# Fitting an antibody Fv to a clostridial RNA-binding protein

A surface that mixes charged side chains, hydrophobic patches and exposed backbone poses a demanding problem: a binder must cover the nonpolar parts while replacing the water it strips from polar ones. The site on this RNA-binding protein from Clostridia was of that kind, spanning a helix, a strand and several loops.

The target, possibly one domain of the protein: MEKRIMVGQIVKSKSGRDQGRYFLVSRISPEQKSVFLVDGDKRLLNNPKKKNLCHVQVTKMIAREIAEKIQKGVAPCDQEIKRYLKESKVD

The starting Fv: VH: QVQLVQSGAEVKKPGASVKVSCKASGYNFTAFSMNWMRQAPGQGLEWMGFILDKLNWETYADKFQGRVTFTLDTSISTAYMELSRLRSDDTAVYYCAREVFTDSGEKTDYWGQGTLVTVSS VL: DVVMTQSPLSLPVTLGQPASISCRSSQSELDDFSFNTLHWYLQKPGQSPQLLIYLVSKRASGVPDRFSGSGSGTDFTLKISRVEAEDVGVYYCMQGDQALRTFGQGTKLEIK

Backbone model:
């Protein structure tokens, strides 16, 4: 895949009850066809929503500090995820 | 002082399972990932995956998907790796390791002493 | 998946001479610093691996300054300016990619 999705990237849901809402990618499936989505509110780090990549719109936004923690094997907290999404005004 | 102490050597027959323990001490056990690696005799290091309890997250390398399970017992700060349906080419030294970054950004890694698992008929 | 290829796999070196080990990633390591990291480990005979270099070029605590790391993109290099007897062992590069980890095959450094 020439363009790959990254942990900490912001995506917009294209389907289901959460259509149109923004999420942070907390992890990516090993085959890289599914993503795990959190918002620090309803979708917490310990219970993310799994979606196929074809059901999300990938944005150019990356929560770099949160992504760095995950890459280093350090757990971020749900509150910083919720804050990032709120402060970034993703509509 | 951070320490990782692993369970002792094991001898298994093909088709059996093995469960290696890794007892951690000296820091917050649940906030950092625990990695598992193995090394067959005379061969290189191979990453098997990790577990990060605070995120309810286990990740397994493709080669081991479906045969390996990582668990934690947080009450005794112990991580476990269980490998099932053992084959002779699973003979290896198995390591637990924890990657740590300090507040200043310095990386410090801690490795267990290794556990030899021998699979033979 | 990312594949890490080390070269050479066997490295006989005369004491006091420089040594160089390369590590090549099948995919770009650094599109942004925080997502793709490369580390080097030394496994001395009979021991567990120990961290030598992290984040491409930073020396771990206690590592002598004769060890240096460099590289970007897909190509990374570990250099030893003057090899000493205690440097014998197997050197591994390791890349993190989206929380996955991949080791190179290892380079066995020996004194000839």
């Amino acid at each position: 895949m020439e363009k790959r999705i990254m942990v900490g990237q912001i995506v917009k849901s294209k389907s289901g009850r959460d259509q149109g809402r923004y999420f942070l990618v907390s992890r990516i499936s090993p085959e890289q066809k599914s993503v795990f989505l959190v918002d620090g509110d309803k979708r917490l780090l310990n219970n993310p929503k799994k979606k196929n990549l074809c059901h999300v719109q990938v944005t150019k936004m990356i929560a770099r500090e949160i992504a760095e923690k995950i890459q280093k094997g350090v757990a971020p907290c749900d509150q910083e995820i919720k804050r990032y999404l709120k402060e970034s005004k993703v509509d | 002082q951070v320490q990782l102490v692993q369970s002792g050597a094991e001898v298994k027959k093909p088709g059996a399972s093995v469960k290696v323990s890794c007892k951690a001490s000296g820091y917050n056990f649940t906030a950092f990932s625990m990695n598992w690696m193995r090394q067959a005799p005379g061969q290189g290091l191979e990453w098997m995956g990790f577990i990060l309890d605070k995120l309810n997250w286990e990740t397994y390398a493709d080669k081991f998907q479906g045969r390996v399970t990582f668990t934690l017992d947080t009450s005794i700060s112990t991580a476990y790796m269980e490998l099932s349906r053992l084959r002779s080419d699973d003979t290896a030294v198995y390591y637990c390791a924890r990657e740590v970054f300090t507040d200043s950004g310095e990386k410090t890694d801690y490795w267990g002493q290794g556990t030899l698992v021998t699979v033979s008929s | 998946d990312v594949v890490m290829t080390q070269s050479p796999l066997s490295l006989p070196v005369t004491l006091g001479q420089p040594a160089s080990i390369s590590c090549r990633s099948s995919q770009s390591e650094l599109d942004d610093f925080s997502f793709n990291t490369l580390h080097w480990y030394l496994q001395k005979p009979g021991q567990s691996p120990q961290l030598l270099i992290y984040l491409v070029s930073k020396r771990a605590s206690g590592v002598p300054d004769r060890f240096s790391g460099s590289g970007s993109g897909t190509d990374f290099t570990l250099k030893i300016s003057r090899v000493e007897a205690e440097d014998v062992g197997v050197y591994y590069c390791m890349q993190g990619d989206q929380a996955l980890r991949t080791f190179g095959q290892g380079t066995k450094l020996e004194i000839k």

All structures and effects described here were computed, and none rests on a binding measurement. Numbering runs sequentially along each chain. Binder residues are labelled heavy or light, and unlabelled residues belong to the target. Each mutant was compared with the reference, the best design up to that point.

## Heavy Glu58Asp

With heavy Glu58Asp, the Fv was predicted to bind far more tightly, and it became the reference. The CDR-H2 glutamate had only grazed Arg27, and the shorter aspartate had no stable partner. Elsewhere, light Asp32 gained a salt bridge to Lys3, and light Phe33 gained packing against Gln9 and a backbone hydrogen bond to Arg64, while heavy Asn56 lost its bond to the Asn46 backbone. The benefit therefore appeared indirect.

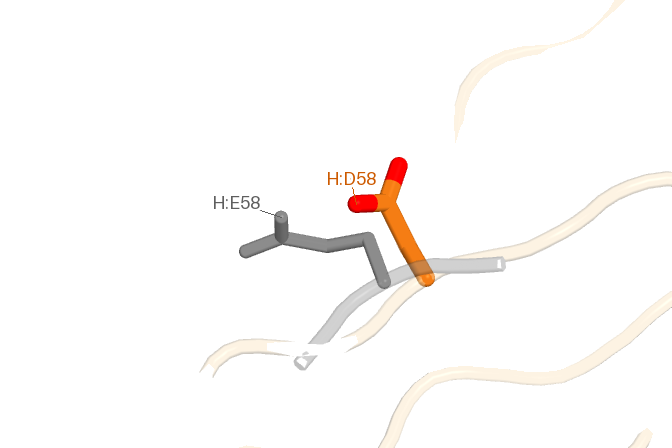
Heavy Glu58Asp is shown with the old side chain gray and the new one orange; target residues, blue in close-ups, are too distant to appear here. Here and below, any dashes link polar atoms that lie close in one sampled model; a bond that most other predictions lack is treated as absent in the text.

## Light Arg101His

Light Arg101His gave a far poorer predicted binder and was dropped. The CDR-L3 arginine had brushed Gln71, Lys72 and Gly73, and the mutant could not be placed reliably on the target. Histidine is shorter and mostly uncharged, but such faint contacts hardly explained so large a loss.

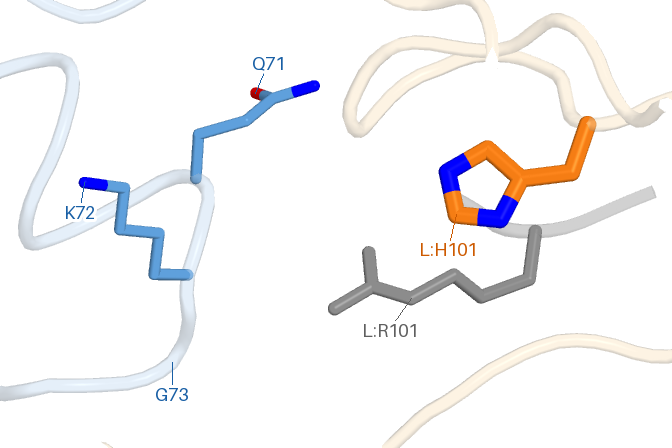
Light Arg101His is shown with Gln71, Lys72 and Gly73.

## Heavy Leu55His and heavy Phe101Glu

The modelled interaction became much weaker with heavy Leu55His and heavy Phe101Glu, and neither was kept. The leucine had rested against Leu45, Ile70 and Ala75, and the phenylalanine against Lys72. No trustworthy binding geometry emerged for the mutant. Both swaps replaced hydrophobic packing groups with polar ones, so either could have been responsible.

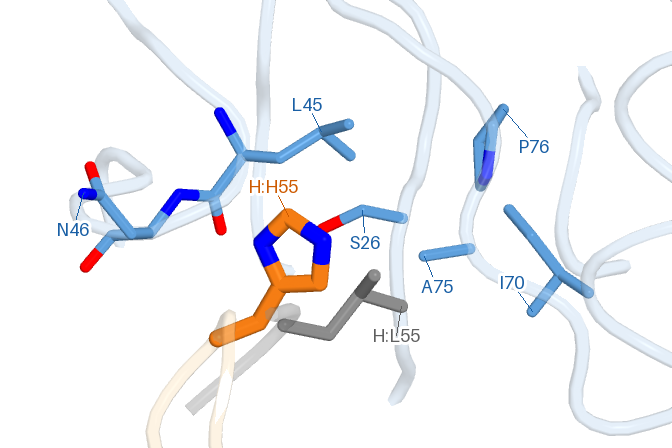
Heavy Leu55His is laid onto the earlier pose beside Leu45, Ile70 and Ala75.

## Heavy Phe101Tyr and light Gln98Leu

Heavy Phe101Tyr with light Gln98Leu was expected to reduce affinity sharply, so the reference stood. Tyrosine preserved the packing against Lys72. The glutamine had hydrogen-bonded to the Ile5 and Val7 backbone, contacted Met6 and bonded through its own backbone to Gln71; leucine merely lay against Val7 and Gln71. The contacts gained earlier by light Asp32 and light Phe33 also vanished. Losing the amide was the likelier cause, although it was not tested alone.

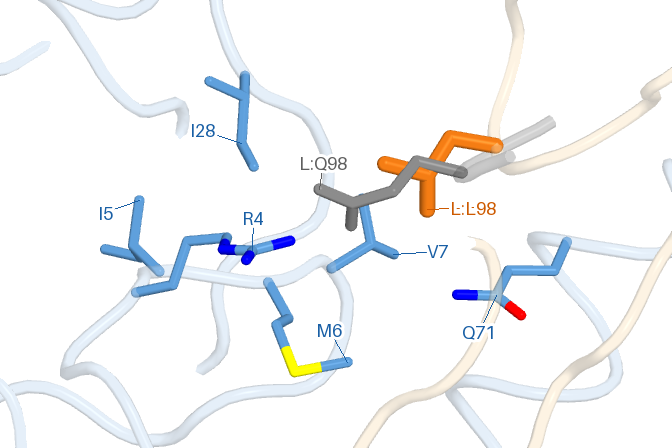
Light Gln98Leu appears among Ile5, Met6, Val7 and Gln71.

## Light Gly96Ile and light Leu100Arg

Light Gly96Ile and light Leu100Arg produced a better predicted binder, and both entered the reference. Neither old CDR-L3 residue had held a stable contact in the preceding reference. The isoleucine now just reached Gln71, and the arginine Pro30. These marginal contacts did not reveal which swap helped.

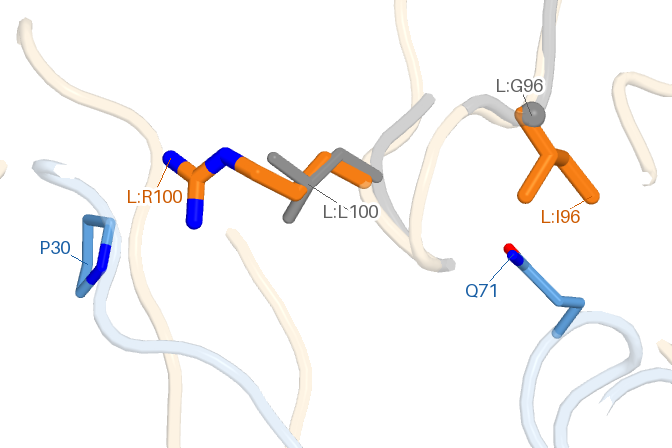
Light Gly96Ile and light Leu100Arg are drawn with Pro30 and Gln71.

## Light Asp97Leu

The light Asp97Leu mutant was predicted to bind more weakly and was set aside. A salt bridge from CDR-L3 to Arg4 gave way to a glancing contact with Gln71. Leucine resembles aspartate in shape, which suggested that the missing negative charge mattered.

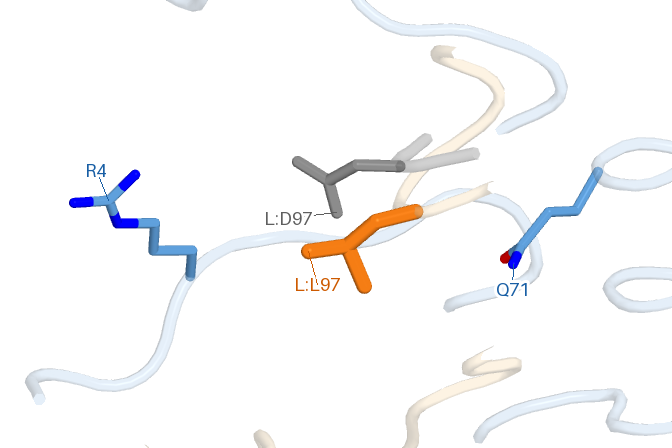
Light Asp97Leu is shown with Arg4 and Gln71.

## Light Asp32Ile and light Ser34Thr

Light Asp32Ile and light Ser34Thr left predicted affinity essentially unchanged and were not retained. In this reference the CDR-L1 aspartate only skimmed Arg64, as did its replacement, and neither serine nor threonine engaged the target steadily. Light Glu29 gained packing and a salt bridge with Arg4, and light Phe33 met Glu68, but light Phe35 left Ala67. These shifts may have balanced out.

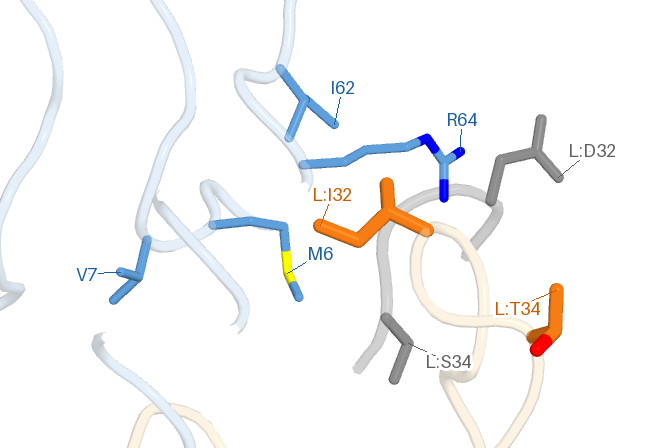
Light Asp32Ile and light Ser34Thr appear with Met6, Val7, Ile62 and Arg64.

## Heavy Phe32Tyr and light Asp97Leu

Combining heavy Phe32Tyr with light Asp97Leu weakened the modelled interaction, and both were dropped. Either aromatic ring in CDR-H1 lay against Val74, while the Arg4 salt bridge was again lost. Because light Asp97Leu alone had fared similarly, it was probably enough to explain the result.

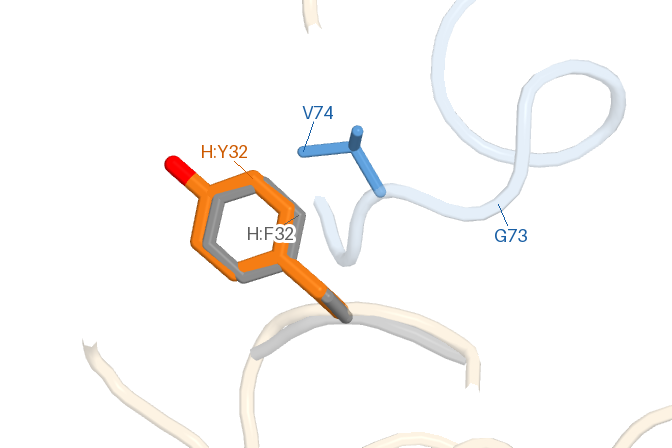
Heavy Phe32Tyr is drawn beside Gly73 and Val74.

## Heavy Leu55Asn and light Phe35Tyr

Heavy Leu55Asn with light Phe35Tyr made a much poorer predicted binder, which was discarded. The leucine had covered Leu45, Ile70 and Ala75, and the phenylalanine Ile62, Ala67 and Gln71. Once more, a mutant with a polar residue at heavy 55 could not be positioned with confidence. This suggested a need for hydrophobicity there, though a second swap accompanied each test.

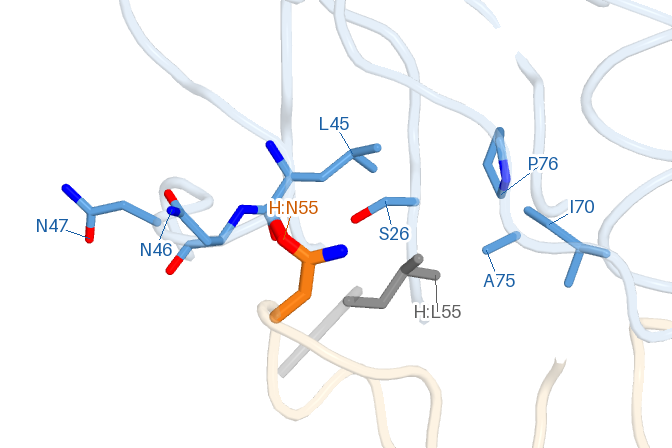
Heavy Leu55Asn is shown near Leu45, Asn46, Ile70 and Ala75.

## Heavy Lys54Thr

Heavy Lys54Thr was expected to reduce affinity and was not kept. Both side chains packed against Ala75, but nearby heavy Asn56 lost its packing with Asn46. The short, β-branched threonine may have altered how CDR-H2 sat on the target.

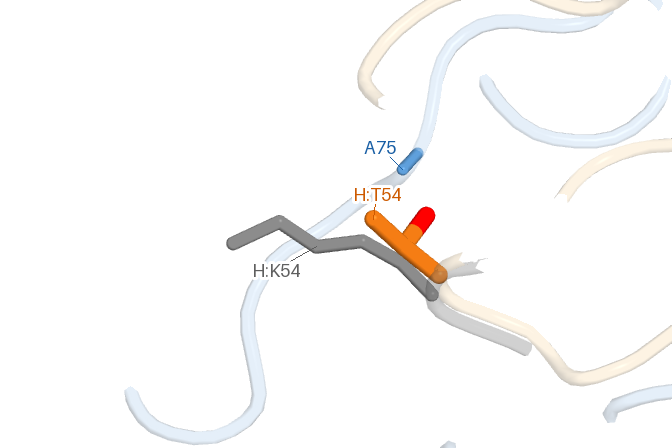
Heavy Lys54Thr appears beside Ala75.

## Heavy Thr59Trp

With heavy Thr59Trp, the Fv was predicted to bind far more weakly, leaving the reference in place. The threonine had scarcely reached Pro30, whereas tryptophan lay against Arg27, and heavy Leu52 gained contact with Ala75. The added contacts did not explain the loss; possibly the bulky indole was hard to accommodate.

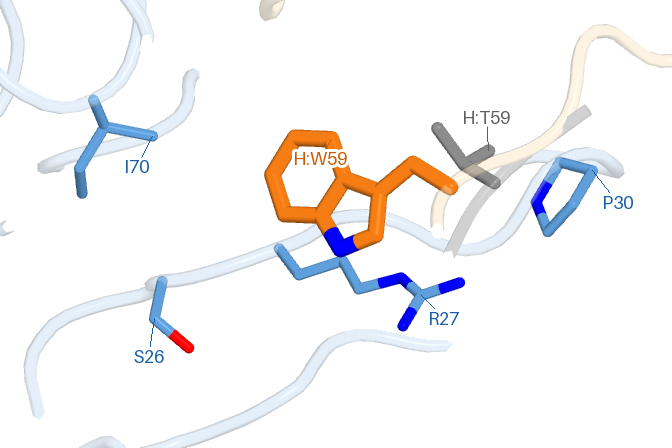
Heavy Thr59Trp is drawn with Ser26, Arg27, Pro30 and Ile70.

## Heavy Asp58Gly and light Phe33Tyr

Heavy Asp58Gly and light Phe33Tyr greatly weakened the modelled interaction and were rejected. Heavy 58 grazed Arg27 before and after, but the Fv adopted a different pose. The phenylalanine had contacted Met6, Ile62 and Arg64; tyrosine instead met Lys51 and Asn52, hydrogen-bonding to the latter's backbone. Either glycine's flexibility or the new hydroxyl could have favored the move.

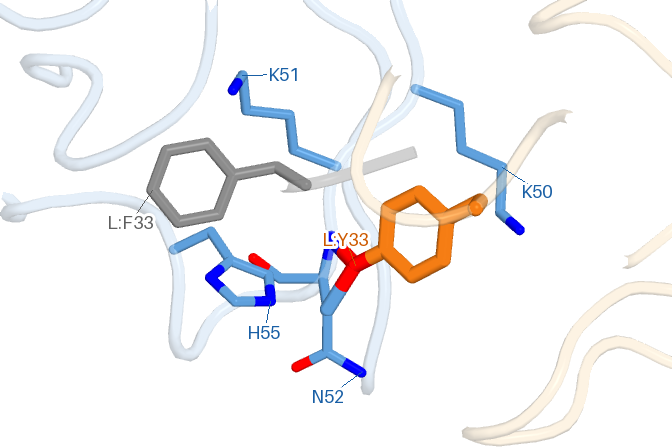
Light Phe33Tyr is shown near Lys51 and Asn52, with the old binder laid onto the new pose.

## Light Asp31Val

The light Asp31Val mutant was predicted to bind about as well as the reference and was not adopted. The aspartate had leaned on Met6, while valine found no lasting partner. A new hydrogen bond from light Ser34 to Arg64 may have compensated.

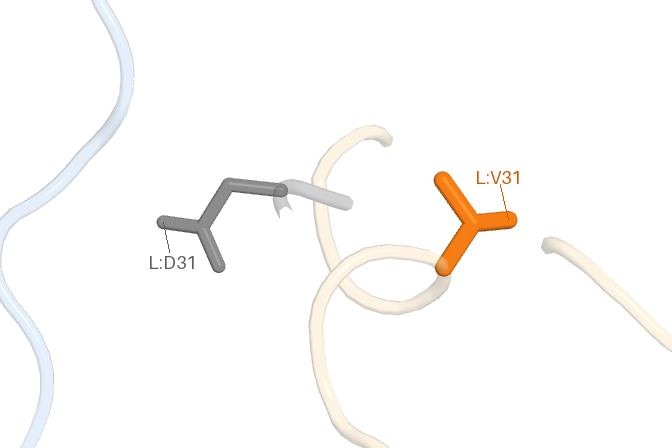
Light Asp31Val is shown with the old binder laid onto the new pose and no target residue near enough to draw.

## Heavy Glu99Leu and light Asp32Trp

Together, heavy Glu99Leu and light Asp32Trp were expected to enhance affinity, and both joined the reference. The CDR-H3 leucine, like the glutamate, only brushed Lys72. Tryptophan exchanged a faint Arg64 contact for packing against Lys3, and light Arg101 gained a hydrogen bond to the Lys72 backbone. An indole suits lysine's long side chain, and removing a poorly paired carboxylate may have lowered the cost of shedding water, but neither effect was isolated.

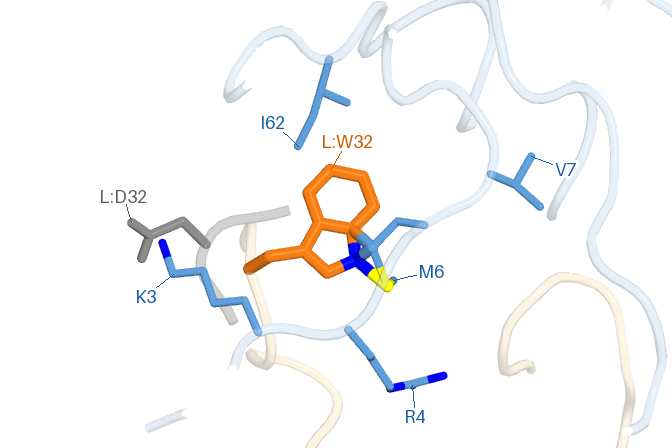
Light Asp32Trp appears with Lys3, Arg4, Met6, Val7 and Ile62.

## Heavy Asn56Arg and light Trp32Asp

Heavy Asn56Arg with light Trp32Asp made no appreciable difference to predicted binding, so the reference stayed. Arginine kept the backbone bond to Arg27 and the packing against Asn46, but lost the bond to the Asn46 backbone. The restored aspartate both packed and formed a salt bridge with Lys3, and heavy Leu55 regained Ile70. Lys3 thus seemed to accept either an aromatic or an acidic partner, although the swaps might have offset each other.

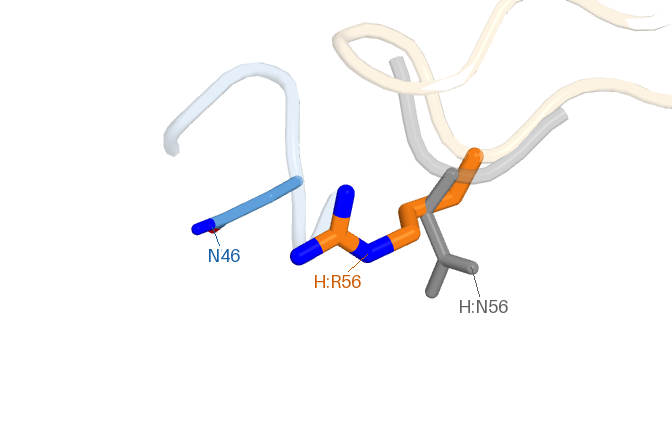
Heavy Asn56Arg is drawn beside Asn46.

## Heavy Ala31Tyr and light Ala99Phe

Heavy Ala31Tyr and light Ala99Phe yielded a far poorer predicted binder and were dropped. Heavy 31 kept its backbone pairing with Ala75. At light 99, a backbone hydrogen bond to Gln71 gave way to packing against Val7, Ile70 and Gln71. Light Phe33 took over Ala67 from light Phe35, while heavy Trp57 lost Ile70 and heavy Phe101 lost Lys72. Added bulk at either position may have pried the surfaces apart.

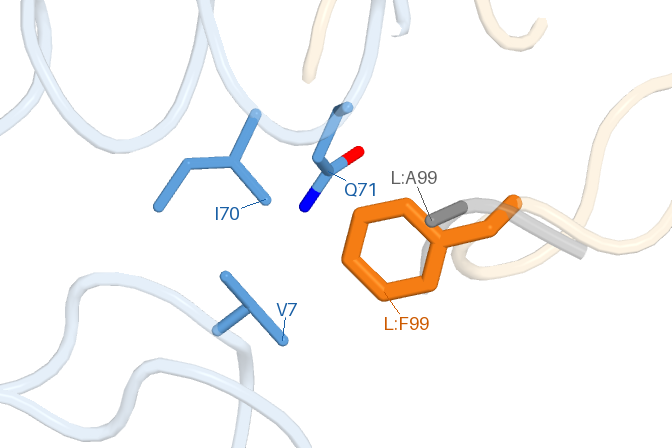
Light Ala99Phe is shown with Val7, Ile70 and Gln71.

## The resulting Fv and the target's preferences

The best design carried heavy Glu58Asp and Glu99Leu with light Asp32Trp, Gly96Ile and Leu100Arg. It was predicted to bind far more tightly than the starting Fv, and its interface was modelled with confidence.

Its sequence: VH: QVQLVQSGAEVKKPGASVKVSCKASGYNFTAFSMNWMRQAPGQGLEWMGFILDKLNWDTYADKFQGRVTFTLDTSISTAYMELSRLRSDDTAVYYCARLVFTDSGEKTDYWGQGTLVTVSS VL: DVVMTQSPLSLPVTLGQPASISCRSSQSELDWFSFNTLHWYLQKPGQSPQLLIYLVSKRASGVPDRFSGSGSGTDFTLKISRVEAEDVGVYYCMQIDQARRTFGQGTKLEIK

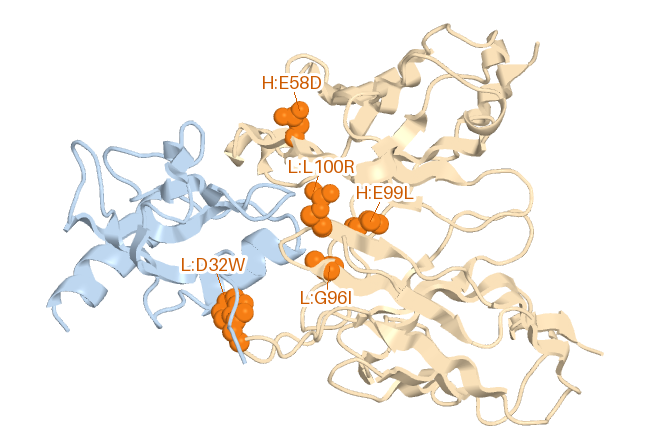
The final complex shows the target in pale blue, the binder in pale orange and side chains differing from the start as orange spheres.

The predictions favored a binder that satisfied the target's exposed backbone. Heavy Ala31 and heavy Ser33 paired main chain to main chain with Ala75 and Gly73, light Gln98 offered an amide to Ile5 and Val7, and light Arg101 reached the Lys72 backbone. Hydrophobic side chains supplied packing: heavy Leu55 on Leu45 and Ala75, heavy Trp57 on Arg27 and Ile70, heavy Phe32 on Val74, heavy Phe101 on Lys72, light Phe33 on Ile62 and light Phe35 on Ala67.

Single swaps favored an acid at light 97 facing Arg4, aspartate over glutamate at heavy 58, lysine over threonine at heavy 54, and arginine over histidine at light 101. Light 31 and 32 appeared more tolerant. The predictions argued against tryptophan at heavy 59 and, less certainly because the swaps were paired, against polar residues at heavy 55, loss of the light 98 amide, and large rings in place of the alanines at heavy 31 and light 99.